Interviewer: The target is a GyrI-like domain-containing protein from Bacillales: MNYKIEEKQAFEMFGVSTLVNADDENPFIEIPAFWTRCISDGTVNRIRTVAGLGDTSQIHGVLYNKKQENLSYMIGYFLPQSGLPDGFEKLQIPPQTYAIFSTGLYADGQSNIQDFWKRIWGEWFPSSNYESANGPELEMTYDRGNNMYEMEIWIPVVKKFGS

The starting design is a 93-residue minibinder: MKILEEKEFTHDDGSAIKVIILSEPNNDGIEYIAVLILAIKDGEVIEYYSAALKKDEDGKVVLEWIGNSLSEDFPNYDEIMDVLNDRIEKLNQ

Predicted starting complex, target first:
Amino acid sequence: MNYKIEEKQAFEMFGVSTLVNADDENPFIEIPAFWTRCISDGTVNRIRTVAGLGDTSQIHGVLYNKKQENLSYMIGYFLPQSGLPDGFEKLQIPPQTYAIFSTGLYADGQSNIQDFWKRIWGEWFPSSNYESANGPELEMTYDRGNNMYEMEIWIPVVKKFGS
Amino acid sequence: MKILEEKEFTHDDGSAIKVIILSEPNNDGIEYIAVLILAIKDGEVIEYYSAALKKDEDGKVVLEWIGNSLSEDFPNYDEIMDVLNDRIEKLNQ
């Protein structure tokens, strides 16, 4: 599994959020459905426009306020220098050390992100010197050209006690 | 989000098609209906198709595919479209 450890400064994002049932595999249904709605109702395009992006530019997802029963999920982008656009929410991302996991290149419509998340939690974390820190987690999506994409999952981490 | 409907069409080779219909309010408080169609093989989702049920300019609920649409030779196409058309009909009542 491709990963790196990076310290990041604080930054701000803006977007739209929904409350997601965190039970079992519900996020793997509800988050794609939220993306579907936001693409279809023009929200993703509005985010692109106010962020100064092109019509096919990739924008990002953020998992935050994680609780036992639910979490919040934002579809968004980095806050513009002009400030928070009307009709959007702002999210503060604290300075954190991240474990950053890359899916590698994948073709449009071919994603195994569910298995990727499961492998991070089920395989990588148990064998690592790190544990999850409290804080927002990001799903960063990049257009790599030639109808190929790459996703990074950013998880804030701390070293395990005694390591 | 709330799951409104979930239908599964299983095949003898262990593959399946799942249709999931979900609702939530959008940013304007208007209820929006998302459709996910999953192609499953050997217990894994190998394809996603996405659509929305939303009102057009005349106030009629219509289906809008997001990205790739289903072709008529897609497994269970007729059954999938029956599920979606039944939902659309109820929403237009």

Where do they meet?

Designer: The binder's strands lie across a helical stretch of the target, from hydrophobic I29, P32 and A33 to polar T36, R37, S40 and D41. Every structure and outcome here is computed, with no experimental confirmation. Each round compares a binder variant with the parent, the best design so far.

Interviewer: Give me a call on V to P at position 35: keep, cut, or indifferent?

Designer: V35, in strand 3, has no steady target contact. Cut; predicted binding worsens. The variant has no reliable placement, probably because proline disrupts the strand's backbone hydrogen bonding.

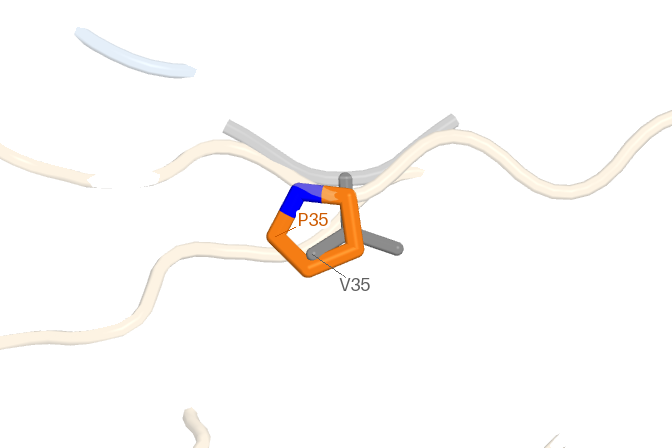
V to P at position 35, overlaid on the parent's pose, with the old side chain gray and the new orange; target residues, blue elsewhere, are too distant to appear. These views use one predicted model apiece and draw its polar contacts as dashes; the description keeps to bonds found in a majority of the models.

Interviewer: Tell me if A to Q at position 52 compromises binding.

Designer: A52, in strand 4, grazes target S40. Yes, predicted binding is compromised. No dependable pose emerges, and glutamine may be too long for this spot.

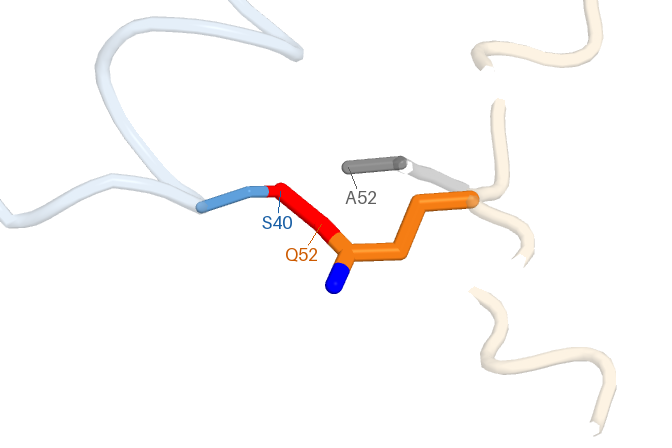
A to Q at position 52, with target S40.

Interviewer: Could A to I at position 34, together with L to I at position 36, boost affinity?

Designer: In strand 3, A34 touches target A33 and T36, while L36 touches target I29 and P32. Yes, predicted binding rises greatly, making this the parent. I34 adds target R37, I36 covers target P32 and A33, and binder I66 gains target T36. Isoleucine suits strands and may fill the space against the helix better, though neither replacement can be credited alone.

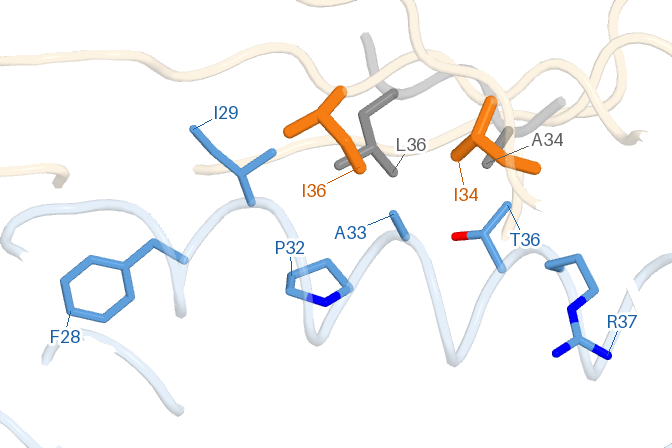
A to I at position 34 and L to I at position 36, with target I29, P32, A33, T36 and R37.

Interviewer: Is N to K at position 26 favourable or unfavourable?

Designer: N26, in strand 2, rests against target R37. Unfavourable, the prediction says. Lysine forms a salt bridge with target D41 but brings positive charge near R37, which may outweigh it. Binder I66 also picks up target S40.

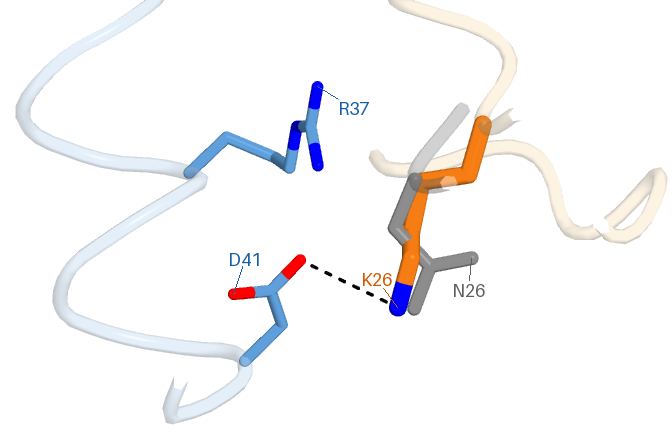
N to K at position 26, with target R37 and D41.

Interviewer: True or false: N to E at position 68 would outperform the parent.

Designer: N68, in a loop, brushes target G109. False, they are predicted to roughly tie, so the parent stays. Glutamate finds no steady partner, suggesting the original contact matters little.

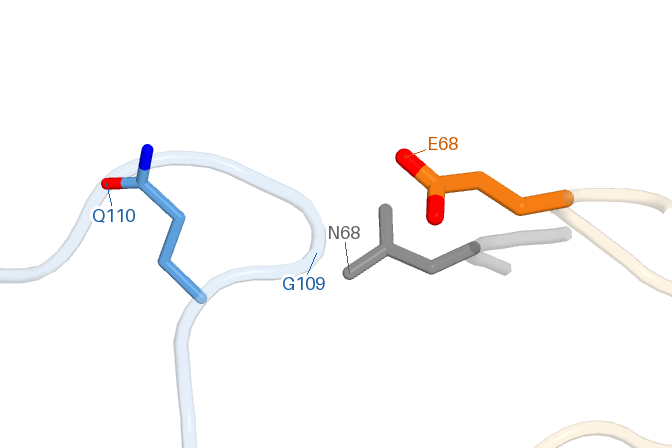
N to E at position 68, with target G109 and Q110.

Interviewer: What's your call on E to Y at position 24?

Designer: E24, in strand 2, lies against target R37 and forms a salt bridge with it. Cut; predicted binding worsens sharply. The pose becomes uncertain, perhaps because the ring cannot fit beside the helix.

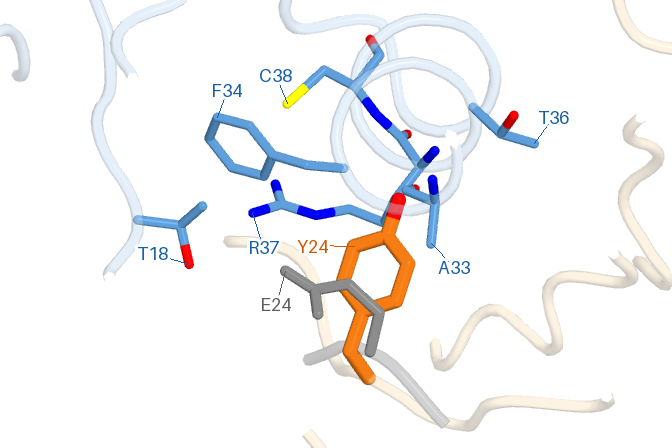
E to Y at position 24, overlaid on the parent's pose, with target T18, A33, F34 and R37.

Interviewer: Does E to A at position 24 compromise binding?

Designer: This replaces the same glutamate paired with target R37. It doesn't; it strengthens predicted binding and becomes the parent. Alanine still touches R37 without the salt bridge, so a compact fit may matter more than charge.

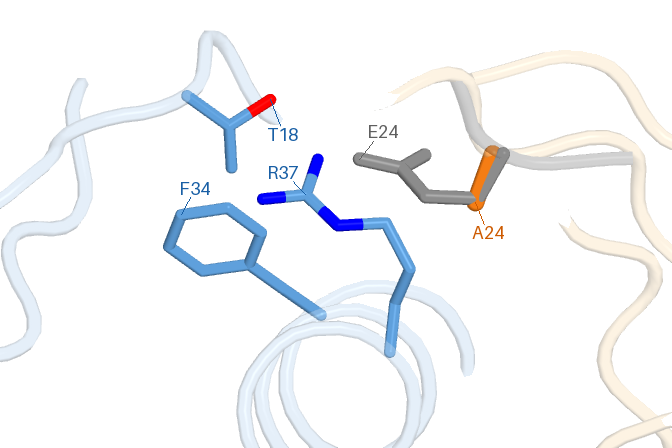
E to A at position 24, with target T18, F34 and R37.

Interviewer: Could N to F at position 26 boost affinity?

Designer: N26 still leans on target R37. No, predicted binding drops steeply, with no trustworthy pose. Taken with lysine, this suggests larger side chains fit poorly here.

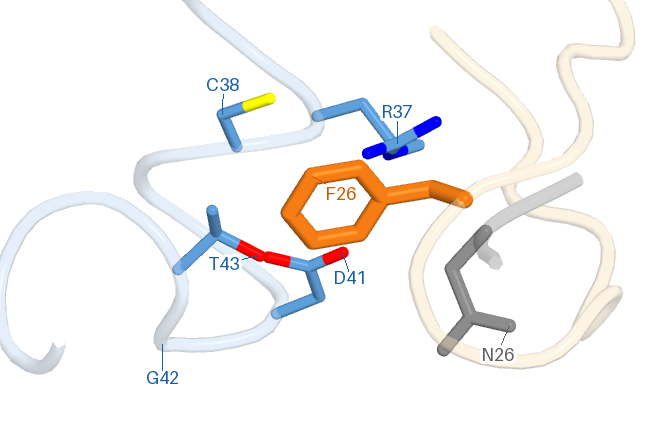
N to F at position 26, overlaid on the parent's pose, with target R37, C38 and D41.

Interviewer: State whether I to Y at position 20 is favourable or unfavourable.

Designer: I20, in strand 2, contacts target I29. Neither; it looks neutral in the prediction, and isoleucine stays. Tyrosine meets the same residue, so either seems to offer enough hydrophobic surface.

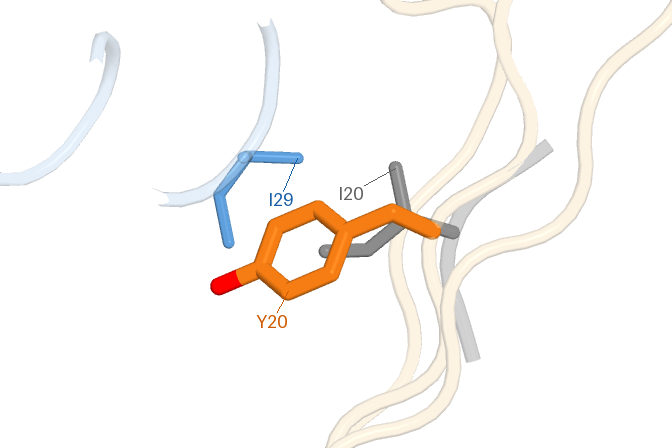
I to Y at position 20, with target I29.

Interviewer: True or false: N to S at position 68 would beat the parent.

Designer: N68 has only its glancing contact with target G109. False, modelled binding is about level, and asparagine stays. Serine, like glutamate, makes no lasting contact.

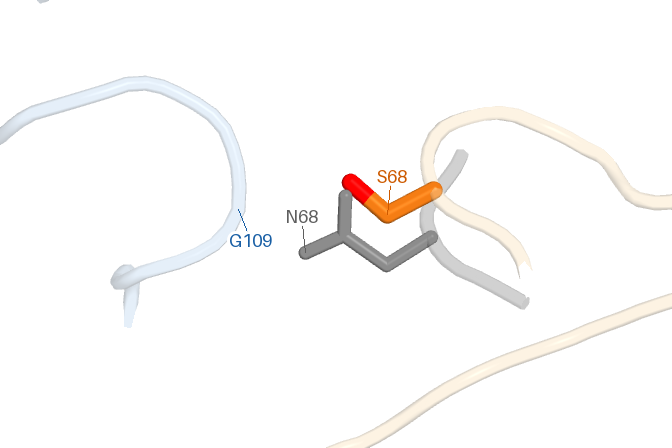
N to S at position 68, with target G109.

Interviewer: Keep, cut, or indifferent on P to Y at position 25?

Designer: P25, in strand 2, has a backbone hydrogen bond to target R37. Cut; predicted binding is far weaker. The variant cannot be placed reliably, possibly because proline's rigidity helps shape this stretch.

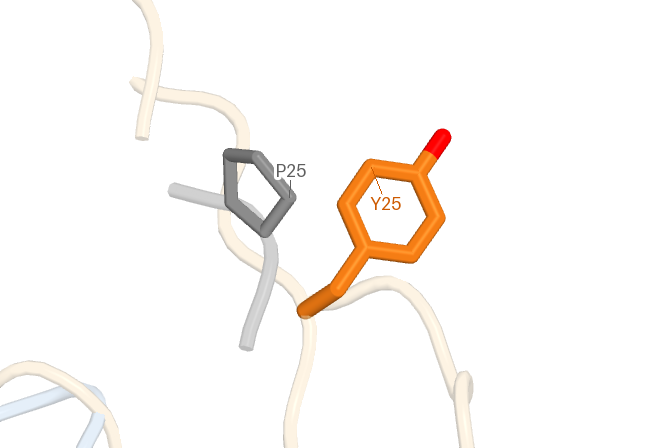
P to Y at position 25, overlaid on the parent's pose, with no target residue near enough to draw.

Interviewer: Tell me if P to D at position 25 compromises binding.

Designer: Again, proline's contact is the backbone bond to target R37. Yes, predicted binding suffers, though less than with tyrosine. Aspartate keeps that bond, so the contacts don't explain the loss.

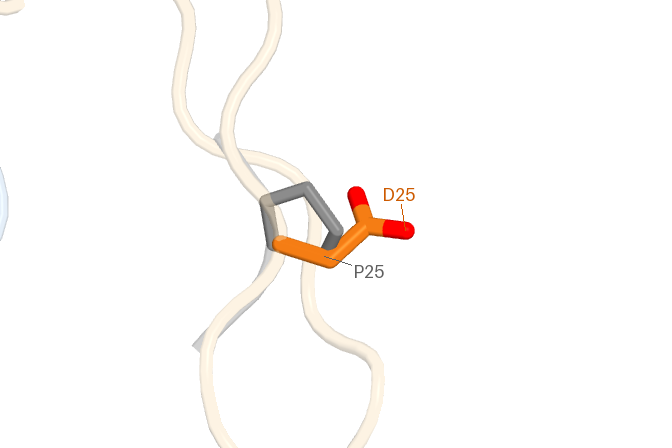
P to D at position 25, with no target residue near enough to draw.

Interviewer: Could L to M at position 22, plus N to L at position 27, boost affinity?

Designer: L22, in strand 2, sits against target I29 and A33, while loop residue N27 skims target V16. No, predicted binding falls heavily, leaving no convincing pose. Altered packing or an exposed leucine could be responsible; this round cannot separate them.

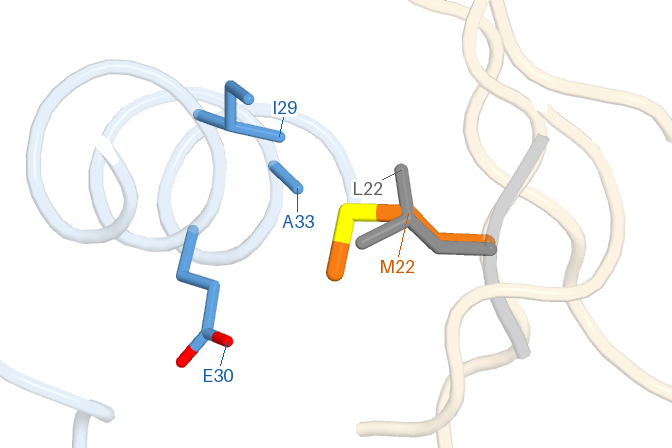
L to M at position 22, overlaid on the parent's pose, with target I29, E30 and A33.

Interviewer: Is Y to M at position 48 favourable or unfavourable?

Designer: Y48, in strand 4, presses on target P32. Favourable for predicted binding, and this becomes the parent. Methionine touches the same residue, so the contacts alone don't explain the gain. Its flexible chain may settle more easily against the proline ring.

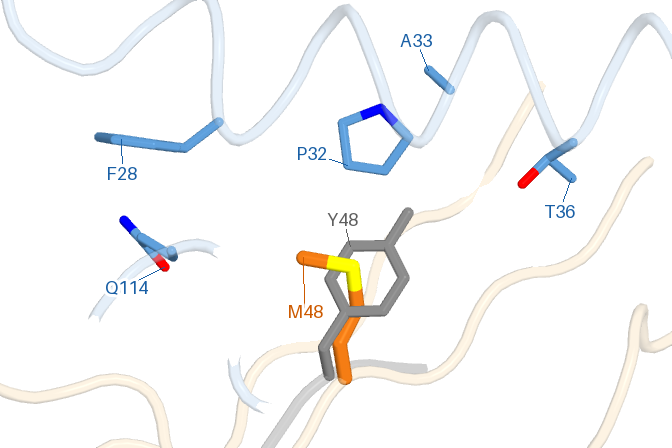
Y to M at position 48, with target F28, P32, A33, T36 and Q114.

Interviewer: True or false: I to M at position 46 would outperform the parent.

Designer: I46, in strand 4, has no stable target contact. False, expect roughly a tie, so isoleucine stays. Methionine doesn't engage the target either.

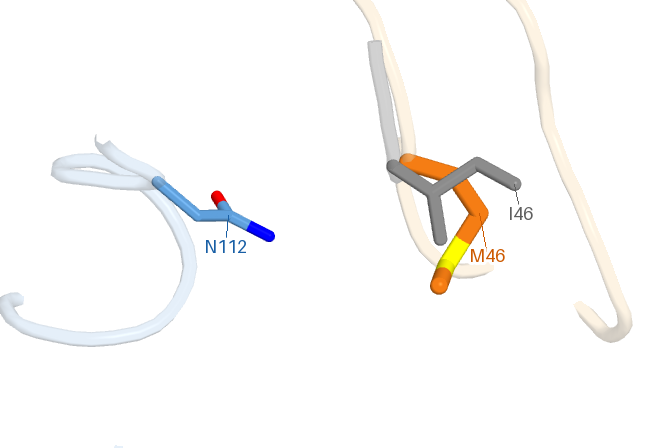
I to M at position 46, with target N112.

Interviewer: Give me a call on A to H at position 52.

Designer: A52 lightly touches target T36 and S40. Cut; predicted binding worsens. Histidine packs against S40, but binder K54 loses its hydrogen bond to that serine's backbone, and binder E64 loses its bond to the serine too. As with glutamine, crowding seems likely.

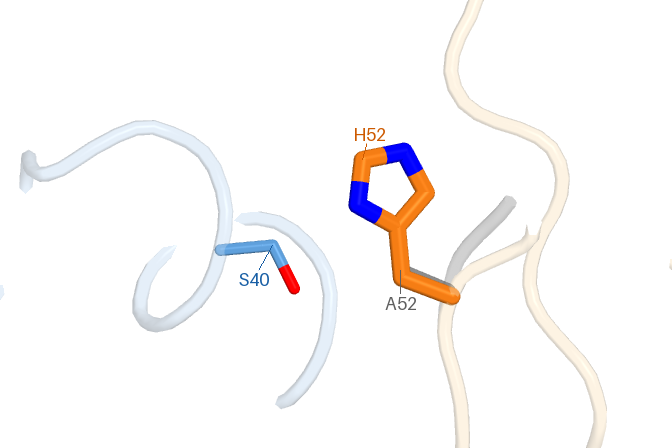
A to H at position 52, with target S40.

Interviewer: Does A to D at position 24 compromise binding?

Designer: A24 nestles against target R37. No, predicted binding is intact and about level, so alanine stays. Aspartate keeps the contact and restores a salt bridge without clear benefit, again suggesting that short length counts more than charge.

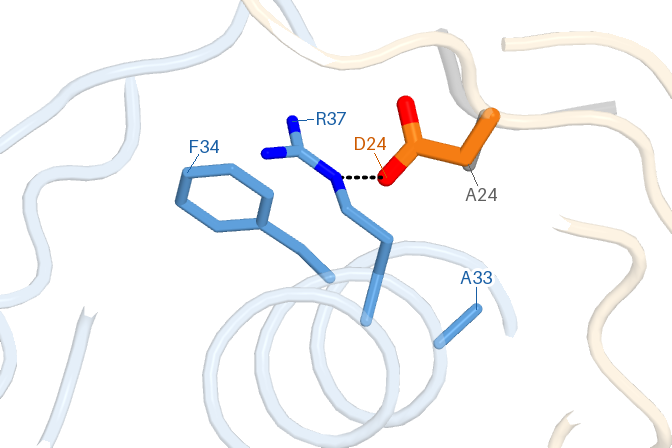
A to D at position 24, with target A33, F34 and R37.

Interviewer: Which design ranks highest overall?

Designer: The one carrying A24, I34, I36 and M48, predicted to bind far better than the start, with a confidently modelled interface: MKILEEKEFTHDDGSAIKVIILSAPNNDGIEYIIVIILAIKDGEVIEMYSAALKKDEDGKVVLEWIGNSLSEDFPNYDEIMDVLNDRIEKLNQ

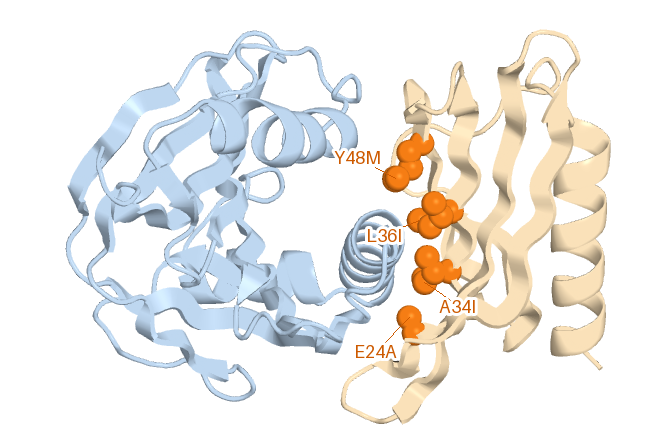
The final complex, with the target pale blue, the binder pale orange and side chains differing from the start as orange spheres.

Interviewer: What does this target want from a binder?

Designer: The predictions favour a hydrophobic strand face against the target helix. Binder I34 and I36 together cover target P32, A33, T36 and R37, with methionine preferred to tyrosine at position 48. Binder I20, L22 and L38 gather around target I29, and position 20 also accepts tyrosine.

Around target R37, they favour a short side chain at binder position 24, proline at 25 and asparagine at 26. Hydrogen bonds run from binder S50 to target T36, and from binder K54 and E64 to target S40, where a small alanine at binder position 52 appears to leave room.

They argue against bulk at binder positions 24, 26 and 52, lysine beside target R37, and proline within strand 3 at position 35.